# Side-chain requirements of an antibody Fv directed at a HicA-family toxin

The target is an addiction module toxin of the HicA family from the Parcubacteria group, and the sequence used may be a single domain of it. The site spans part of a helix, neighbouring strands and their connecting loops, and mixes hydrophobic side chains with basic ones. Every structure and binding effect described here is predicted by computation, not measured.

Target sequence: MSIVPLLRSAQLIKALLGAGFRIIKQSGSHVRLRHVLDSTRQTTVPIHNFPIPRWLLHAILKQTKISLKELLKLLGKK

Starting Fv: VH: QVQLQESGAEVMKPGASVKISCKATGYITKNAVDEWVKQRPGHGLEWIGEIRHSNGEAYYNEKFKGKATFTADTSSNTAYMQLSSLTSEDSAVYYCARPAKGRVYWGQGTTLTVSS VL: DIELTQSPATLSVTPGDSVSLSCRASQSIYSLLHWYQQKSHESPRLLIKYATTRLSGIPSRFSGSGSGTDFTLSINSVETEDFGMYFCQQALRIPGTFGGGTKLEIK

Binder residues carry the label VH or VL, and unlabelled residues belong to the target. Numbering runs sequentially along each chain and follows no antibody scheme.

In the starting model, VH E35, VH E50 and VH E57 form salt bridges with the target's arginines R22, R32 and R34, while CDR-H3 lies along the loop holding L37 and S39. VL covers the hydrophobic L17, V36 and L37, and the CDR-L3 backbone hydrogen bonds to that of I23. Each trial edits the incumbent, meaning the best design so far, and is compared with it.

## 1. VH R103Y and VL L92H

Together, VH R103Y and VL L92H leave the prediction about level, and the starting design remains the incumbent. VH 103, in CDR-H3, only grazes L37 as either residue. In CDR-L3, histidine at VL 92 keeps the leucine's contact with L17 and its backbone hydrogen bond to I23. Nearby, VL L32 gains contact with G20 as VL Y50 loses its hydrogen bond there.

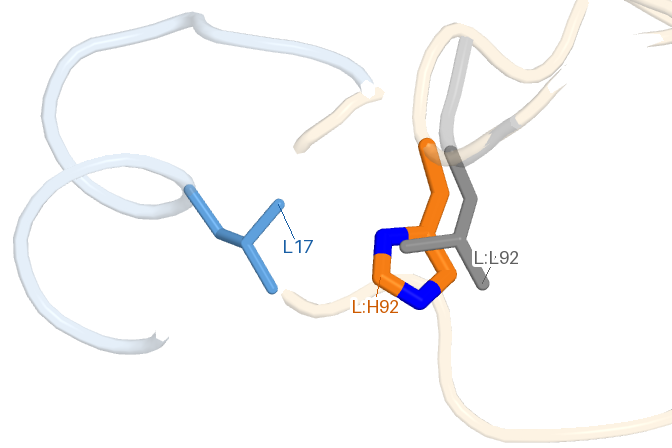
VL L92H beside target L17, with the old side chain gray, the new one orange and target residues blue, as in all close-ups. Only one of the repeated predictions is pictured each time, with dashes for its possible hydrogen bonds; only those that persist from model to model count as bonds in the text.

## 2. VH R52Y and VH Y59E

The design carrying VH R52Y and VH Y59E comes out behind in the prediction and is dropped. Both positions lie in CDR-H2. The arginine hydrogen bonds to Q42 and the S39 backbone, while the tyrosine rests against I24 and K25 and hydrogen bonds to R32. The edited Fv cannot be placed reliably on the target, so its contacts are unknown and neither edit can be singled out.

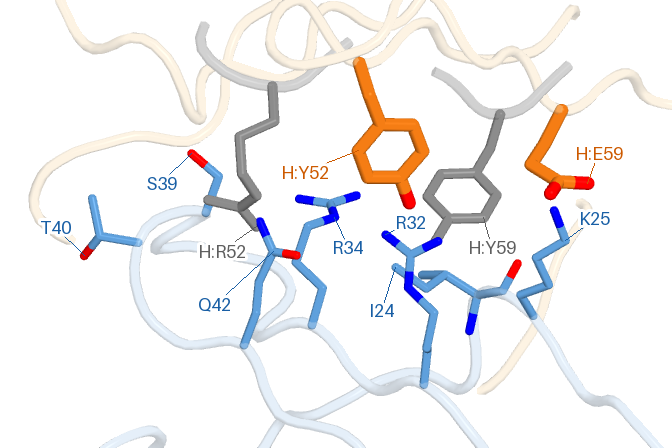
VH R52Y and VH Y59E with target I24, K25, R32, R34, S39, T40 and Q42.

## 3. VL A91V

With VL A91V, the Fv is expected to be a much stronger binder, and it becomes the incumbent. This CDR-L3 position meets V36 both before and after the edit, and VL L32 now also touches G20. Valine adds two methyl groups, which probably fill space that alanine leaves open against the hydrophobic V36. A snugger fit can matter greatly even when the partner residue stays the same.

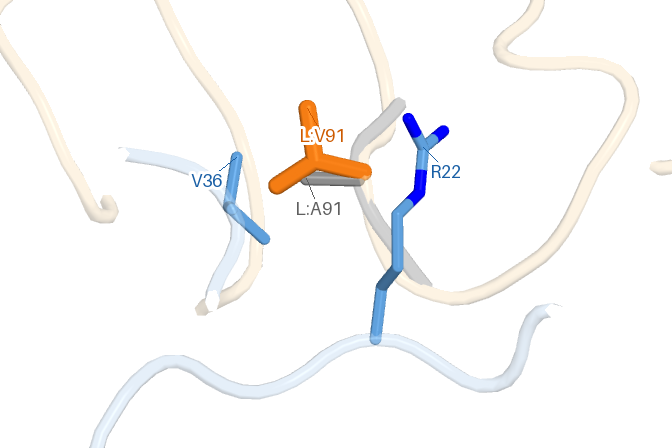
VL A91V with target R22 and V36.

## 4. VL Y30S

VL Y30S is computed to be unfavorable and is not kept. In the incumbent, this CDR-L1 tyrosine leans on L17 in the target's helix, whereas serine makes no lasting contact. A salt bridge appears between VH E50 and R22, but it apparently does not make up for uncovering hydrophobic surface.

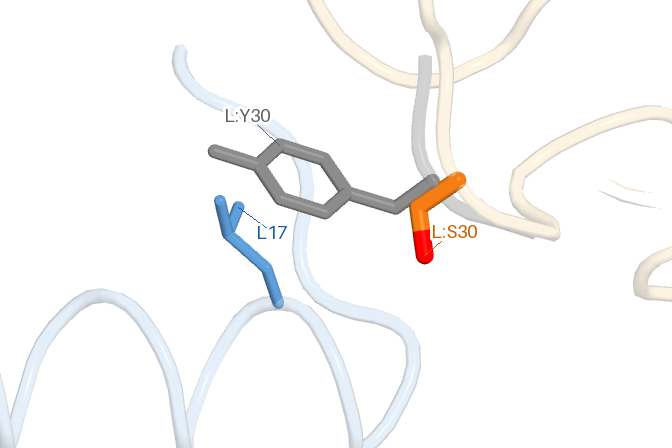
VL Y30S beside target L17.

## 5. VL L92K

VL L92K scores above the incumbent and is carried forward alongside VL A91V. Lysine preserves the contact with L17, plausibly through the hydrocarbon part of its chain, and the backbone bond to I23 persists. Elsewhere, VH E50 pairs with R22 and VL I94 gains contact with it, while VH V33 loses a backbone hydrogen bond to S39. The lysine itself forms no salt bridge, so the benefit may be indirect.

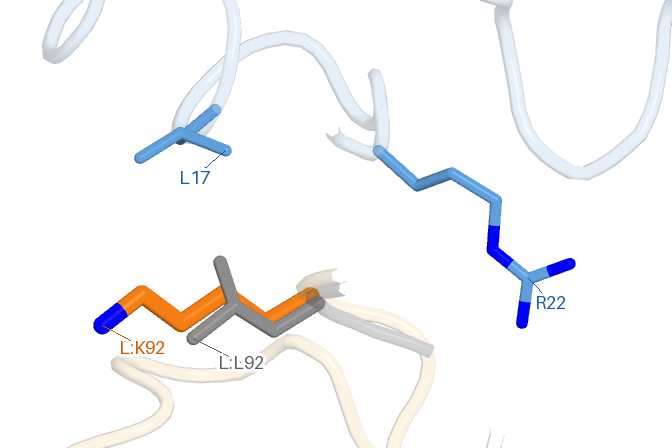
VL L92K with target L17 and R22.

## 6. VH V104S and VL Y50A

Combining VH V104S with VL Y50A puts the design far behind in the prediction, and both edits are discarded. VH 104, in CDR-H3, merely brushes L37 either way. VL Y50, in CDR-L2, spreads its ring over G20, V36 and L37 and hydrogen bonds to the G20 backbone. Alanine retains none of this, although VL H34 and VL L46 pick up contact with L37. Loss of the tyrosine is the likelier cause, but it is not tested alone.

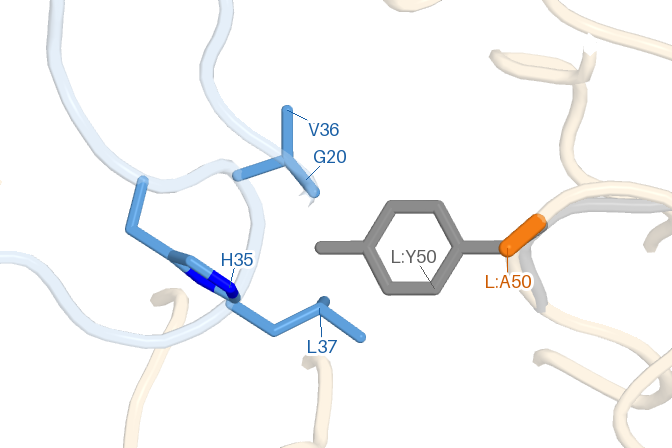
VL Y50A with target G20, H35, V36 and L37.

## 7. VH N31H and VH S54A

VH N31H and VH S54A are together computed to be about neutral, so the incumbent stands. At VH 31, in CDR-H1, histidine touches T40 as asparagine does, and the backbone hydrogen bond to S39 survives. VH 54, in CDR-H2, has no persistent target contact as serine or alanine, which fits the unchanged outcome.

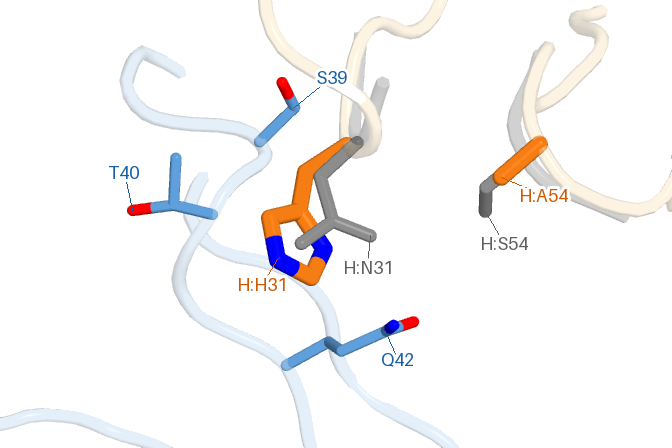
VH N31H and VH S54A with target S39, T40 and Q42.

## 8. VH R52M

The VH R52M variant is expected to be a weaker binder and is set aside. The arginine sits close to the like charges of R32 and R34, but it hydrogen bonds to Q42 and the S39 backbone. Methionine removes both the repulsion and the bonds, and only skims R34 and Q42. The salt bridge from VH E35 to R34 also disappears, as does the contact of VL K92 with L17. The arginine's hydrogen bonds seem to be worth more than its charge costs.

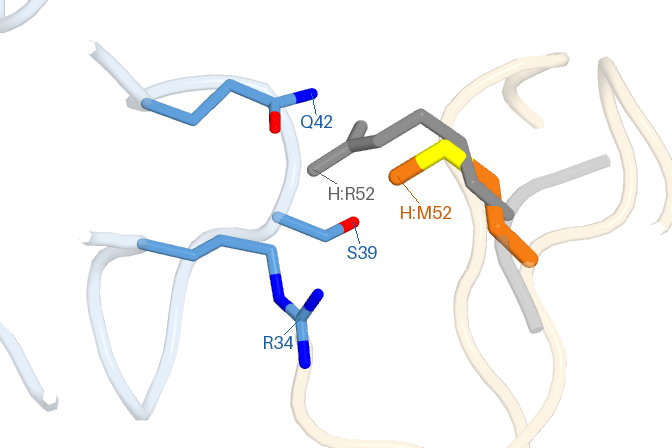
VH R52M with target R34, S39 and Q42.

## 9. VL R93M

VL R93M scores level with the incumbent and is not adopted. Both side chains at this CDR-L3 position lie against I23, though the neighbouring VL I94 loses contact with R22. The position appears to use arginine's hydrocarbon stem, which methionine can imitate, and to have little need of its charge.

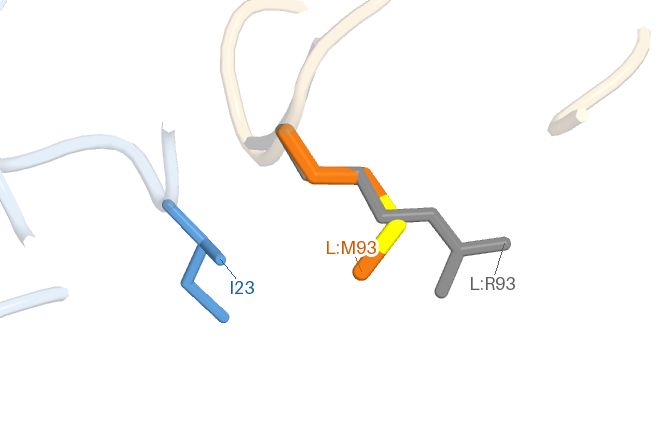
VL R93M beside target I23.

## 10. VH T29S

The prediction hardly moves with VH T29S, and the threonine stays. Neither residue at this CDR-H1 position holds a contact with the target, so removing a methyl group presumably has little to disturb.

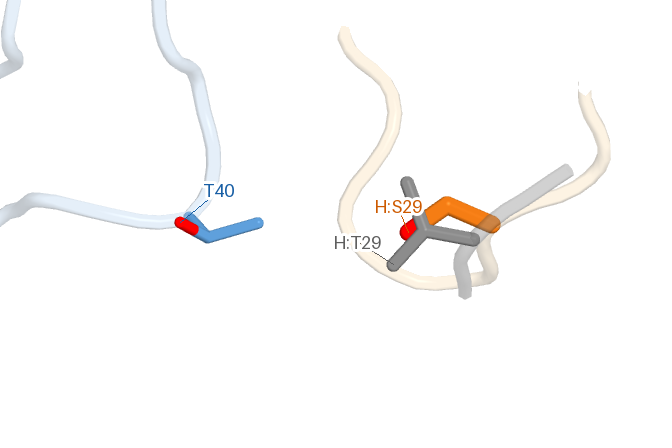
VH T29S with target T40.

## 11. VL K92W

VL K92W scores far below the incumbent, which keeps its lysine. Tryptophan still touches L17, the backbone bond to I23 remains, and VH V33 even regains its bond to S39. These contacts do not explain the drop. Since leucine, histidine and lysine are all accommodated here, the larger indole may simply be too bulky.

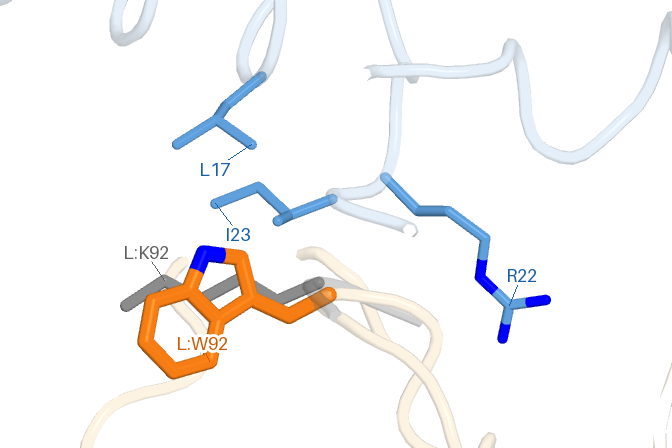
VL K92W with target L17, R22 and I23.

## 12. VH N31F and VL L32F

The pair VH N31F and VL L32F is computed to be strongly unfavorable and is rejected. In the incumbent, VH N31 touches T40, and VL L32, in CDR-L1, fits against L17 and G20. No trustworthy bound arrangement emerges for the variant. The earlier tolerance of histidine at VH 31 hints that crowding at VL 32 is responsible, but either phenylalanine could contribute.

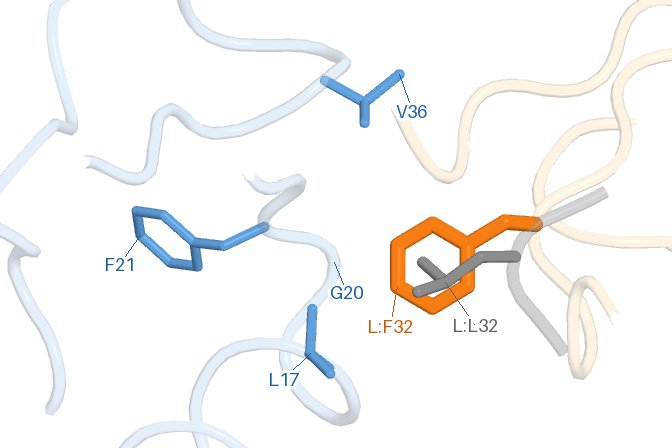
VL L32F with target L17, G20, F21 and V36.

## 13. VL H34F and VL I94L

With VL H34F and VL I94L, the design comes out ahead in the prediction and becomes the incumbent. Histidine at VL 34, in CDR-L1, touches V36, whereas the more hydrophobic phenylalanine reaches L37 as well. Leucine at VL 94, in CDR-L3, keeps the contacts with R22 and I24 and the backbone bond to I23.

Elsewhere, VL Y30 gains contact with K14, and the VL V91 backbone hydrogen bonds to R22. The salt bridges from VH E35 to R34 and from VH E50 to R22 are lost. Better hydrophobic coverage may outweigh those losses, although the gain cannot be assigned to either edit.

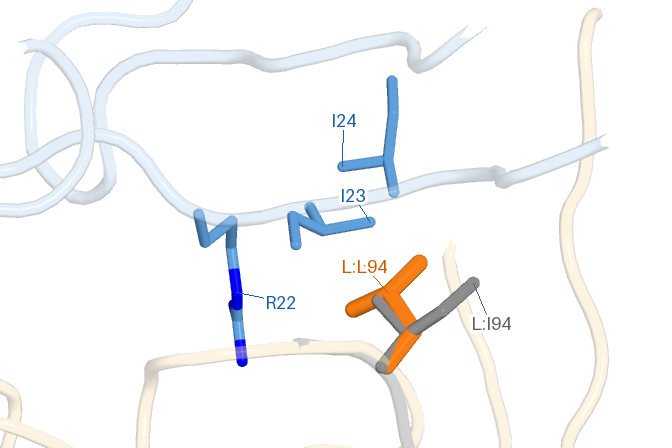
VL I94L with target R22, I23 and I24.

## 14. VL L32Y and VL K92G

VL L32Y with VL K92G is expected to give a much weaker binder, so the incumbent is retained. Tyrosine at VL 32 trades the leucine's fit against L17 and G20 for a hydrogen bond to the L17 backbone. Glycine at VL 92 loses the backbone bond to I23 and only grazes R22, perhaps because it loosens the loop.

CDR-H1 also shifts its contacts around S39 and T40, VH Y59 loses its bond to R32, and VL Y30 leaves K14. Either edit could drive this rearrangement, though both designs with an aromatic residue at VL 32 fare poorly.

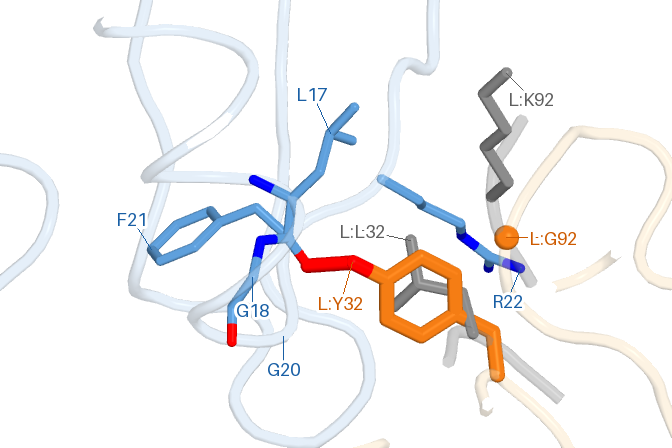
VL L32Y and VL K92G with target L17, G18, G20, F21 and R22.

## 15. VL Y30R

VL Y30R comes out roughly even in the prediction, and the tyrosine is kept. Arginine lies against K14 and L17 as tyrosine does, despite bringing a like charge near K14. Taken with the serine variant, this suggests that the position needs enough length to reach the helix, but not necessarily a ring.

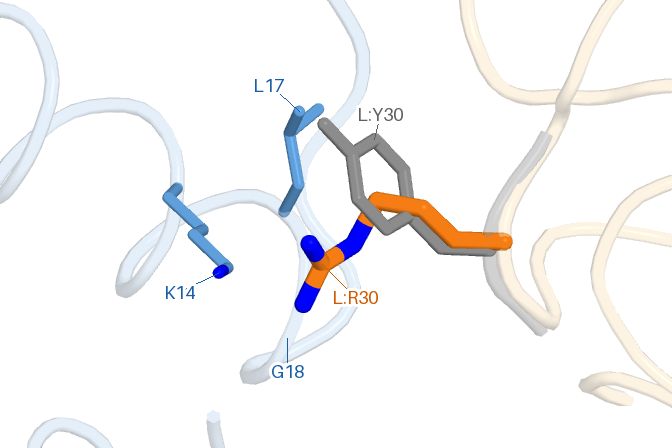
VL Y30R with target K14, L17 and G18.

## The final design and what the target favors

The best design is the one from trial 13. It carries VL H34F, VL A91V, VL L92K and VL I94L, with VH unchanged. Its interface is modelled with confidence, and it is expected to be a much stronger binder than the starting Fv.

Final Fv: VH: QVQLQESGAEVMKPGASVKISCKATGYITKNAVDEWVKQRPGHGLEWIGEIRHSNGEAYYNEKFKGKATFTADTSSNTAYMQLSSLTSEDSAVYYCARPAKGRVYWGQGTTLTVSS VL: DIELTQSPATLSVTPGDSVSLSCRASQSIYSLLFWYQQKSHESPRLLIKYATTRLSGIPSRFSGSGSGTDFTLSINSVETEDFGMYFCQQVKRLPGTFGGGTKLEIK

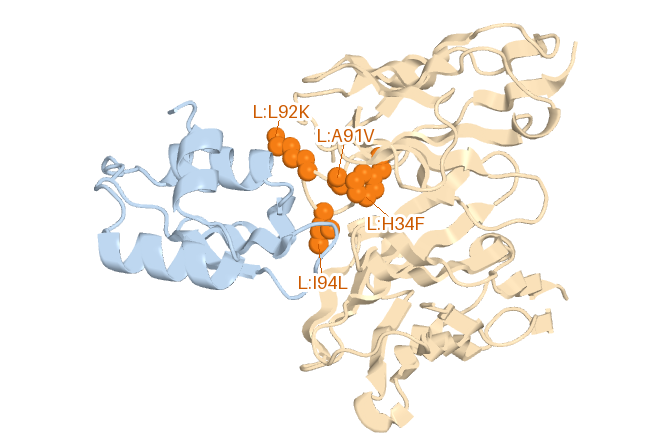
The whole final complex, with the target pale blue, the binder pale orange and side chains that differ from the start shown as orange spheres.

The predictions favor close hydrophobic coverage of V36 and L37. Valine at VL 91 has the clearest support, while the case for tyrosine at VL 50 and phenylalanine at VL 34 rests on paired edits. Near L17, they favor a long side chain at VL 30 and leucine at VL 32. Along the strand from R22 to I24, they favor a CDR-L3 that keeps its backbone bonds to I23, with lysine at VL 92, a long chain at VL 93 and an aliphatic residue at VL 94.

On the polar side, the favored design keeps VH E35, VH E50 and VH E57 opposite the target's arginines, although these glutamates are never varied. It also keeps VH Y59 against I24, K25 and R32, and arginine at VH 52 to bond with S39 and Q42. Conservative edits at VH 29, VH 31 and VH 54 appear to offer little.

The predictions disfavor shortening VL 30, placing tryptophan at VL 92 and giving up the hydrogen bonds of VH R52. Less certainly, since these edits come only in pairs, they also argue against truncating VL Y50, glycine at VL 92 and aromatic rings at VL 32.